# Changing a minibinder against 7,8-dihydroneopterin aldolase

The target was 7,8-dihydroneopterin aldolase from *Thermoclostridium stercorarium*.

Target sequence: MLKIKLNNMQFYGYHGVLPEEKKLGQIFQVDVVVYISEECIKNDNLENTVNYVEIYNIVKNEIENQRYNLIEFLAERIAEKIHSFYSKPITRIIVRIRKPSAPINGILDYAEVEVDKNYG

Starting binder sequence: EEYYFDPDSGNWYTEEVAEAKRKMSQYHNKVLQLAVKGREDEGFSEESKKEMKELASMYEEYFNEIKDKLPKREAENYKRMLKNMKEFYKEVVQ

The two are predicted to dock like this:
């Protein structure tokens, strides 16, 4: 099973339940791992695999151009959009979203949500 | 010994850049906390206004120090965060 990872993508967004989050915004950090059937790499053919630039752009669009209350819902939407675009080759998607501006009292670096979706 | 890998550029950040990024995130988080407090208190104290201004200023100092050492997309994110903090402060002091 082949994995493609896009680690620590950073975008500015306005997701969150607090009015201040919706107004001020913040940086969101995103990881995406997609699992691809090895059959899709038998040929050197781009049509049978995933383009990580397109995955990056899907994530960028959801973070920058949508506004959700819950980052776990945002993560679910990202996984759904990626899978809808690449439904045949992708068998599993992991999406992690971090808020690096989360409160830190010297013990916590960030809050993180992870969704793990199996399609195959 | 701390390495901060940037997956977009494939470059490693120096410890100074990584520390500046951590400080900037902390300052923005504190501005968010002060903004929430002001709404909950139905007003901002002069202490909160002063602190909010100082946090934005410290953020800007770090940003200016590292902006040319960051990938363009990352620098634009920090620039927008600074702009939004400054605009929020102006609304608070009106």
């Amino acid at each position: 099973m082949l994995k493609i990872k896009l680690n620590n993508m950073q975008f500015y967004g306005y997701h969150g339940v607090l009015p201040e989050e919706k107004k001020l915004g913040q940086i969101f950090q995103v990881d995406v791992v997609v699992y691809i059937s090895e059959e899709c790499i038998k040929n050197d053919n781009l049509e049978n695999t995933v383009n990580y630039v397109e995955i990056y752009n899907i994530v960028k669009n959801e973070i920058e151009n949508q506004r959700y209350n819950l980052i776990e819902f945002l993560a679910e939407r990202i996984a759904e959009k990626i899978h809808s675009f690449y439904s045949k080759p992708i068998t599993r998607i992991i999406v992690r979203i971090r808020k690096p501006s989360a409160p830190i009292n010297g013990i916590l670096d960030y809050a993180e949500v992870e969704v793990d979706k199996n399609y195959g | 010994e701390e390495y901060y890998f940037d997956p977009d550029s494939g470059n490693w950040y120096t410890e100074e850049v990584a520390e500046a990024k951590r400080k900037m995130s902390q300052y923005h988080n504190k501005v968010l906390q002060l903004a929430v407090k002001g709404r909950e208190d139905e007003g901002f104290s002069e202490e909160s206004k002063k602190e909010m201004k100082e946090l934005a200023s410290m953020y800007e100092e770090y940003f200016n120090e590292i902006k040319d050492k960051l990938p363009k997309r990352e620098a634009e994110n920090y620039k927008r965060m600074l702009k939004n903090m400054k605009e929020f402060y102006k609304e608070v002091v009106q």

All structures and outcomes here came from computed predictions, and no affinity was measured.

## Design 1: L32V and N77D

When L32V and N77D were introduced, the predicted complex was about as tight as the starting one. In binder helix 1, Leu32 had rested against the target's Glu20 and Leu24, whereas the shorter valine met Pro103. In helix 3, Asp77 kept asparagine's contact with target Ile27, added Tyr12 and hydrogen-bonded to Gln10. Gains and losses may have cancelled, and the starting sequence remained the working design.

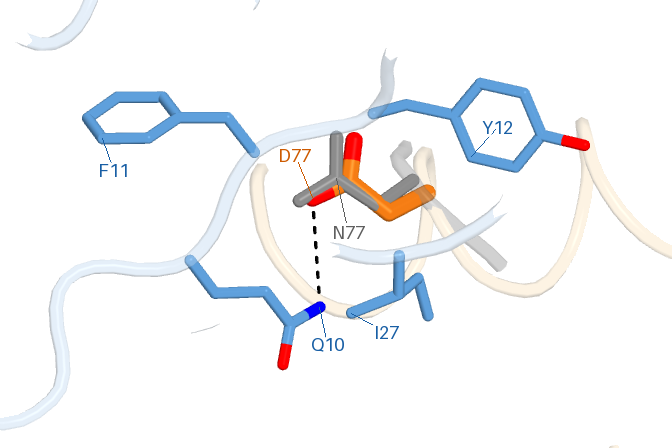
N77D near target Gln10, Phe11, Tyr12 and Ile27, with the old side chain gray, the new one orange and target residues blue. Each close-up shows one of several predicted models, with close polar atoms joined by dashes; the text counts only contacts that most of the models share.

## Design 2: R80Q and F88Y

The R80Q and F88Y changes seemed to help predicted binding. Both lay in helix 3 and kept their target partners: Tyr12 for position 80, and Lys23 and Leu24 for position 88. Glutamine removed a positive charge, while tyrosine added a hydroxyl to the ring. The contacts did not explain the gain, and binder Met81 even lost touch with target Ile27. Both changes entered the working design.

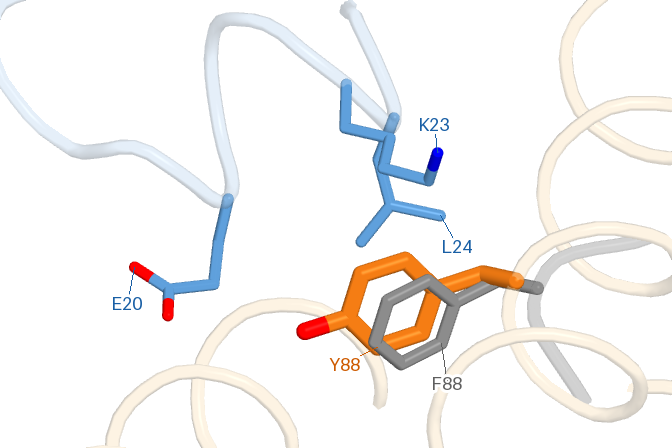
F88Y beside target Glu20, Lys23 and Leu24.

## Design 3: S9T and N84W

Once S9T and N84W were introduced, the design became a far weaker binder in prediction, with no reliable placement on the target. Binder Ser9 had only grazed the target. Asn84, in helix 3, had hydrogen-bonded to target Tyr12, Tyr14 and the Leu24 backbone. A bulky indole probably could not replace that small amide, although the pair was not separated. Neither change was kept.

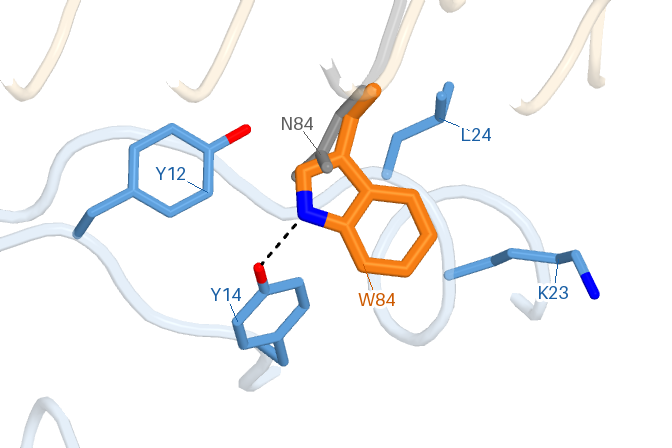
N84W with target Tyr12, Tyr14, Lys23 and Leu24.

## Design 4: L32I and R39F

With L32I and R39F, the binder likely ranked far below the working design, and its position on the target was uncertain. Arg39, in helix 1, had lain against target Pro19 and formed a salt bridge with Glu20, which phenylalanine cannot do. Isoleucine's branch near the backbone may also have disturbed Leu32's fit against target Glu20, Leu24 and Ser101. Both were discarded.

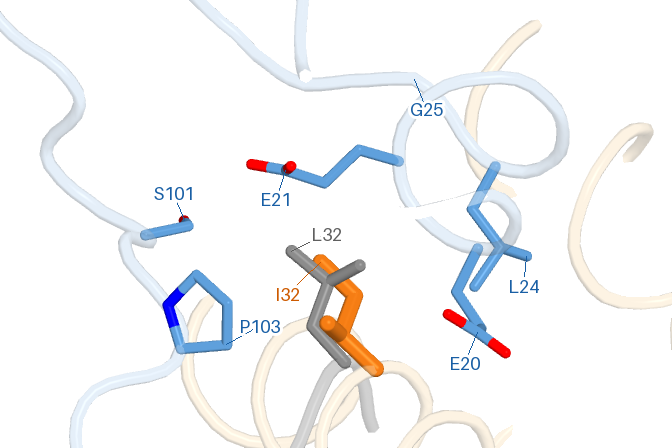
L32I among target Glu20, Glu21, Leu24, Ser101 and Pro103.

## Design 5: S9A and S25T

Under S9A and S25T, both in helix 1, the predicted affinity moved upward. Ala9 made no lasting target contact. Ser25 had only brushed target Ser101, but Thr25 settled against Pro100 in the same loop, and binder Leu32 gained contact with Pro103. Threonine's extra methyl plausibly suited the nonpolar proline ring, though a contribution from Ala9 could not be excluded. Both were carried forward.

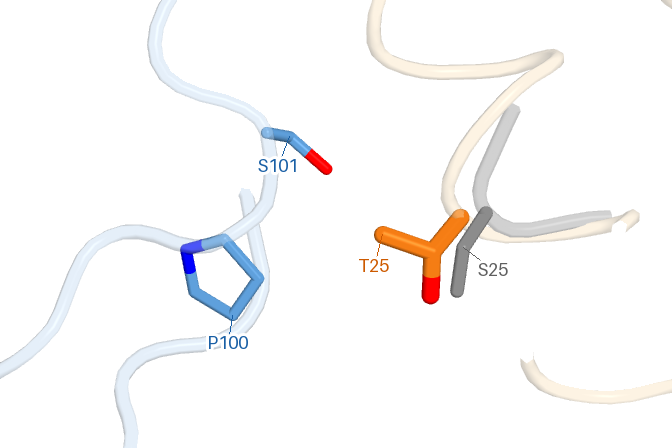
S25T next to target Pro100 and Ser101.

## Design 6: L32Y and Y88I

Once L32Y and Y88I were introduced, the modelled interaction weakened sharply. The larger Tyr32 reached target Glu21 but left Ser101, and binder His28, Asn29 and Gln33 each lost a contact with the Ser101–Pro103 stretch. Ile88 retained target Leu24 but not Lys23. A ring may have crowded position 32 while being missed at 88. The working design stood.

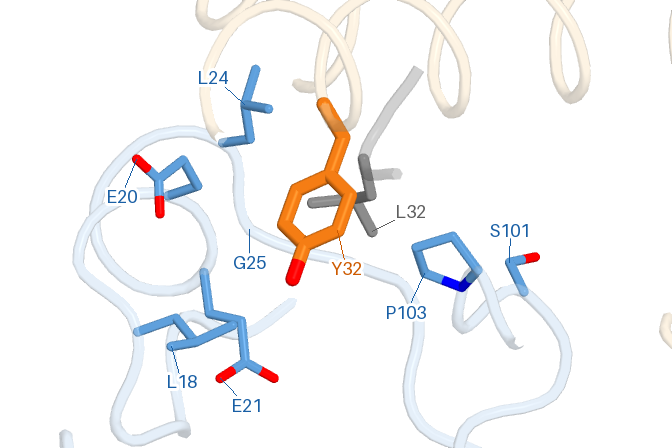
L32Y among target Glu20, Glu21, Leu24, Ser101 and Pro103.

## Design 7: R39M and Y88S

When R39M and Y88S were introduced, the complex was predicted to be much weaker, and no trustworthy arrangement emerged. Methionine is long and flexible like arginine but has no charge to pair with target Glu20. Serine lacks the ring that had covered target Lys23 and Leu24. Either loss could have mattered, and neither change was retained.

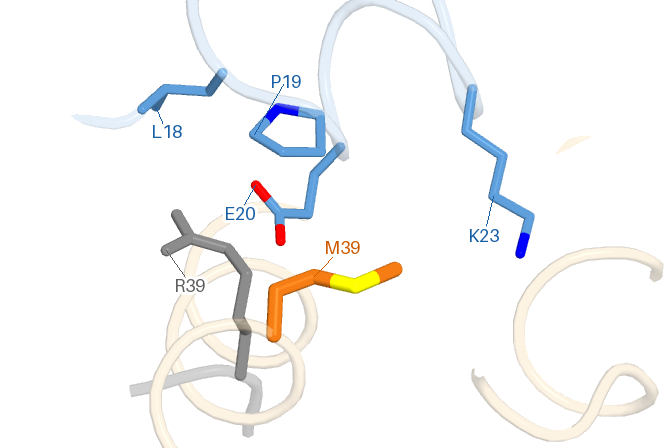
R39M near target Leu18, Pro19, Glu20 and Lys23.

## Design 8: N29W and V36N

The N29W and V36N changes, both in helix 1, seemed to hurt predicted binding. Asn29 had hydrogen-bonded to the target backbone at Ser101 and Ala102; tryptophan kept only the Ala102 bond. Asn36 gained a hydrogen bond to target Glu20 but gave up valine's contact with Pro103. Binder Thr25, His28 and Leu32 also lost contacts with the target's Pro100–Pro103 loop, suggesting a looser fit there. The pair was dropped.

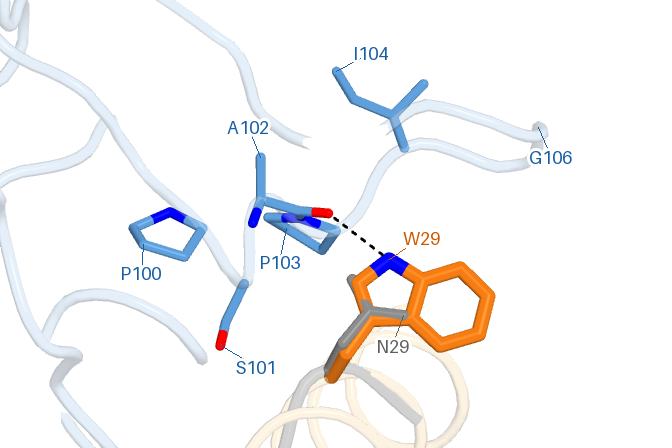
N29W against the target loop, including Ser101, Ala102 and Pro103.

## Design 9: N77T and M81L

Once N77T and M81L were introduced, the design became a weaker predicted binder. Asn77 had hydrogen-bonded to the target's Gln10 backbone and touched Phe11 and Ile27, while Met81 had spanned Tyr12 and Ile27. Both replacements met only Tyr12. The binder shifted, gaining hydrogen bonds from helix 1 but losing contacts with target Gly25, Gln26 and Pro100. Helix 3 may have lost its hold on the target's strands. Neither change stayed.

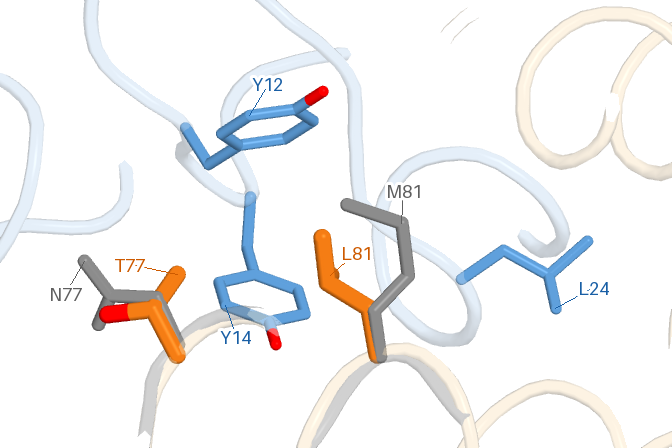
M81L and N77T with target Tyr12, Tyr14 and Leu24, the old binder superimposed on the new pose.

## Design 10: R39Y and N84L

With R39Y and N84L, the binder likely ranked far below the working design, and it could not be placed with confidence. Tyrosine removed the charge facing target Glu20. Leucine is close to asparagine in size but cannot hydrogen-bond to target Tyr12, Tyr14 or the Leu24 backbone, hinting that position 84 needed polarity as well as fit. Both were set aside.

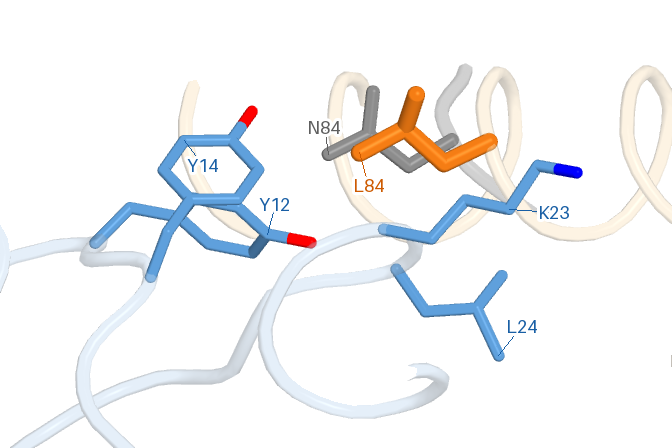
N84L with target Tyr12, Tyr14, Lys23 and Leu24.

## Design 11: L32I and Q80Y

Under L32I and Q80Y, the computed affinity moved downward. Leu32 had touched target Glu20, Leu24, Ser101 and Pro103, but isoleucine reached only Pro103. Tyr80 lay against target Tyr12, as glutamine had. The lost packing was a tempting explanation, yet valine had shown a similar loss in design 1 without a net penalty, so Tyr80 may have contributed. The working design was unchanged.

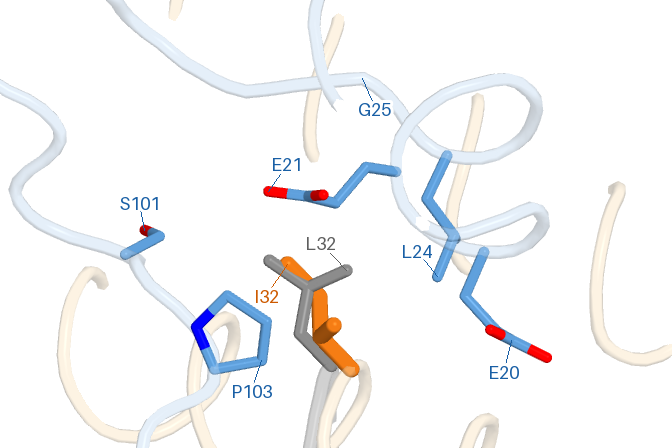
L32I beside target Glu20, Leu24, Ser101 and Pro103.

## Design 12: E47A and K72E

Once E47A and K72E were introduced, the predicted interaction persisted essentially unaltered. Neither position 47 in helix 2 nor position 72 in helix 3 held a steady target contact before or after, which probably explained why removing one charge and reversing another mattered so little. They were not adopted.

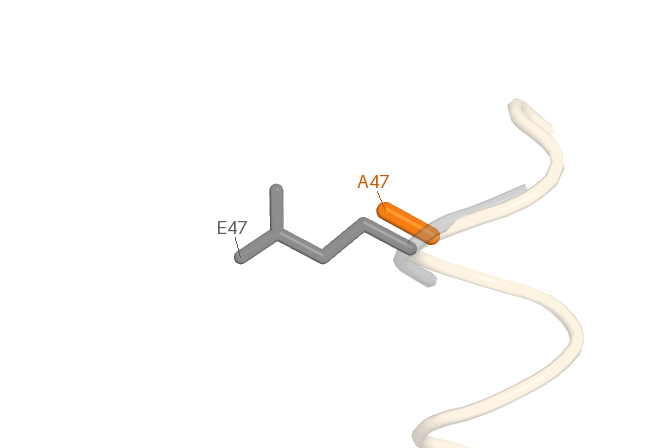
E47A, with no target residue close enough to be drawn.

## Design 13: Q33I and A35R

When Q33I and A35R were introduced into helix 1, the modelled complex was far weaker. Ile33 still touched target Pro103, and Arg35 still touched Glu20, without forming a salt bridge despite their opposite charges. These unchanged contacts left the large drop unexplained, and both changes were discarded.

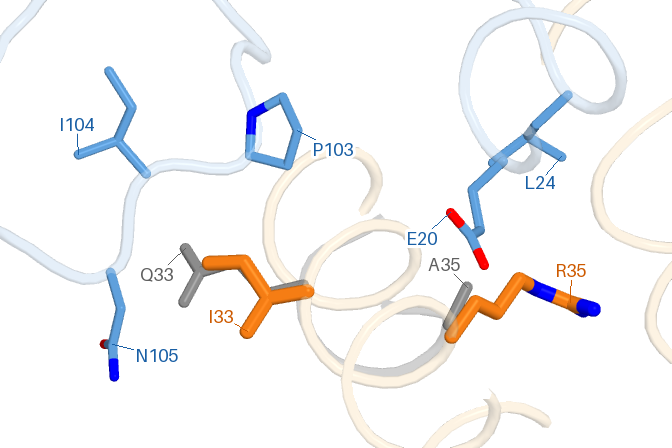
Q33I and A35R near target Glu20, Leu24, Pro103 and Ile104.

## Design 14: N29T and M81A

The N29T and M81A changes seemed to help binding in the prediction. Thr29 hydrogen-bonded to target Ser101, replacing asparagine's bonds to the Ser101 and Ala102 backbone. Ala81 kept target Tyr12 and released Ile27. Elsewhere, the binder's Thr25 backbone bonded to Ser101, Gln33 bonded to the Ile104 backbone, and His28 traded its Ser101 hydrogen bond for contact with Tyr12. The smaller side chains may have let the helices settle more closely. Both joined the working design.

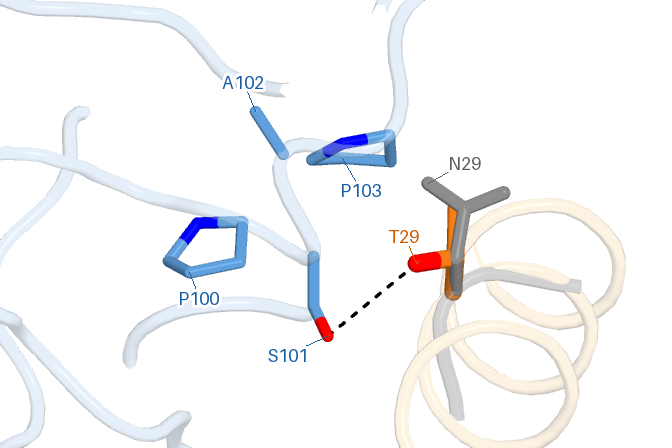
N29T beside target Pro100, Ser101, Ala102 and Pro103.

## Design 15: E54A and Y78H

Once E54A and Y78H were introduced, the design was predicted to be neither a tighter nor a weaker binder. Position 54, in helix 2, had no steady target partner. In helix 3, His78 only skimmed target Ile27, where tyrosine had packed, and binder Thr25 lost its backbone bond to Ser101. Both contacts appeared dispensable here, but the changes were not kept.

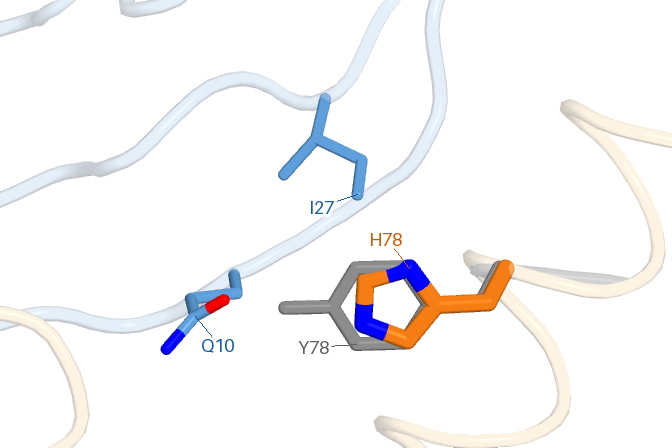
Y78H near target Gln10 and Ile27.

## Design 16: R39Y and Q80N

With R39Y and Q80N, the binder likely ranked below the working design. Tyr39 preserved the packing on target Pro19 and Glu20 but not the salt bridge, a plausible cost. The shorter Asn80 still met target Tyr12, while binder Thr25 lost its backbone bond to Ser101. Unlike in design 10, Asn84 was present and the binder could be placed, although the backgrounds also differed elsewhere. The pair was dropped.

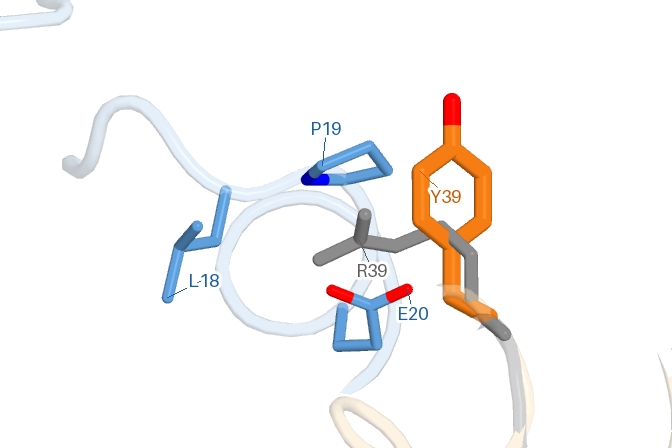
R39Y with target Leu18, Pro19 and Glu20.

## Design 17: L32M and R73S

Under L32M and R73S, the predicted affinity hardly moved. Flexible Met32 kept target Leu24 and Pro103, exchanging Glu20 and Ser101 for Glu21. Ser73, in helix 3, removed a positive charge near target Lys60 and made no steady contact. Binder His28 regained its Ser101 hydrogen bond but left Tyr12, and Thr25 lost its backbone bond. These small effects may have balanced, and the working design stood.

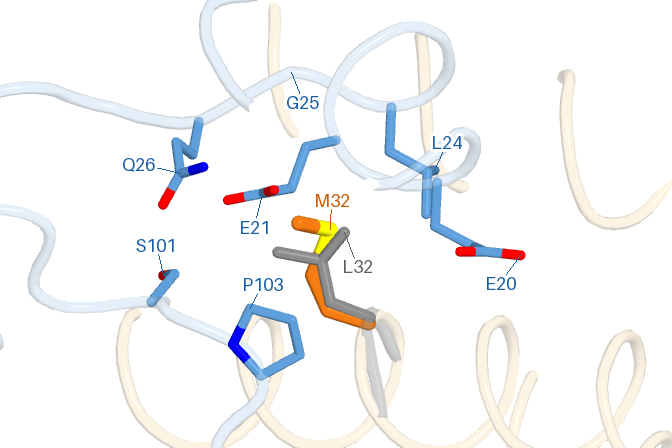
L32M among target Glu20, Glu21, Leu24, Ser101 and Pro103.

## Design 18: A35N and E91S

Once A35N and E91S were introduced, the computed interaction weakened. Asn35 kept alanine's contact with target Glu20 and added Leu24. In helix 3, Ser91 lost glutamate's salt bridge to target Lys23. That loss was a plausible cause, though a larger residue at 35 may also have fitted poorly. Neither was retained.

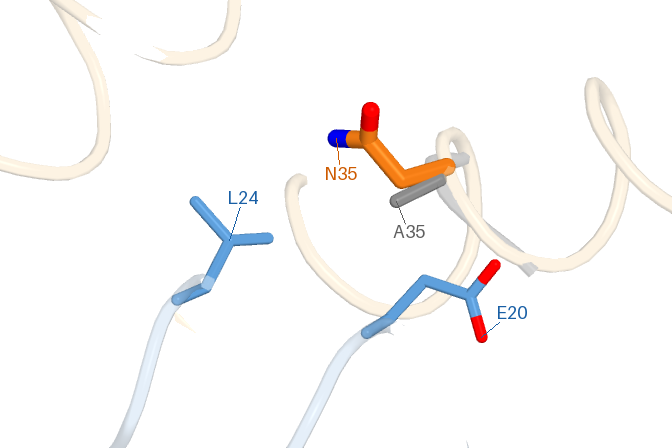
A35N next to target Glu20 and Leu24.

## The final design

Design 14 was the best overall, carrying S9A, S25T, N29T, R80Q, M81A and F88Y. It had a confidently modelled interface and was predicted to bind far better than the start.

Final binder sequence: EEYYFDPDAGNWYTEEVAEAKRKMTQYHTKVLQLAVKGREDEGFSEESKKEMKELASMYEEYFNEIKDKLPKREAENYKQALKNMKEYYKEVVQ

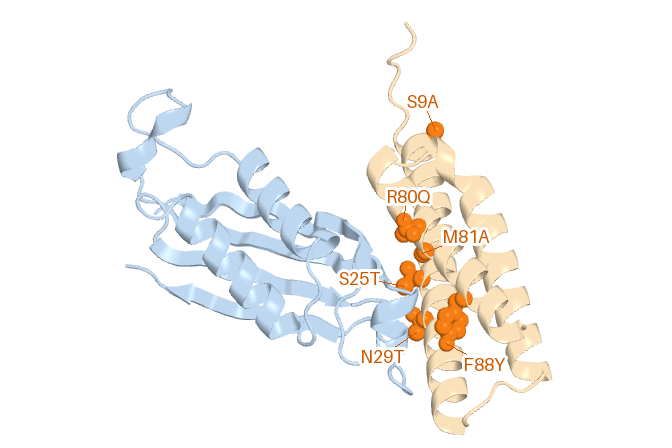
The final complex, with the target pale blue, the binder pale orange and side chains that differ from the start as orange spheres.

## What the predictions favored for this target

Binder helices 1 and 3 carried the interface. Because changes came in pairs, the preferences at single positions are inferences.

On helix 1, the predictions favored small threonines at 25 and 29 against the target's Pro100 and Ser101, with His28 bonding to the target's Gly25 backbone. Binder Leu32 bridged target Glu20, Leu24 and Pro103, supported by Gln33, a small Ala35 and a nonpolar Val36. Valine and methionine appeared tolerable at 32. Position 39 favored arginine, paired with target Glu20, and every design that replaced it fared worse.

On helix 3, they favored Asn84 for its hydrogen bonds to target Tyr12, Tyr14 and the Leu24 backbone. Binder Gln80 and a small Ala81 suited target Tyr12, while asparagine, or possibly aspartate, at 77 could bond to Gln10. An aromatic ring at 88 covered target Lys23 and Leu24, and binder Glu91 supplied a countercharge for Lys23.

The predictions argued against hydrophobic replacements at 84, removing the ring at 88 or either salt bridge, and adding bulk at 29, 32 or 35. Changes at binder positions 47, 54, 72, 73 and 78 offered no evident gain.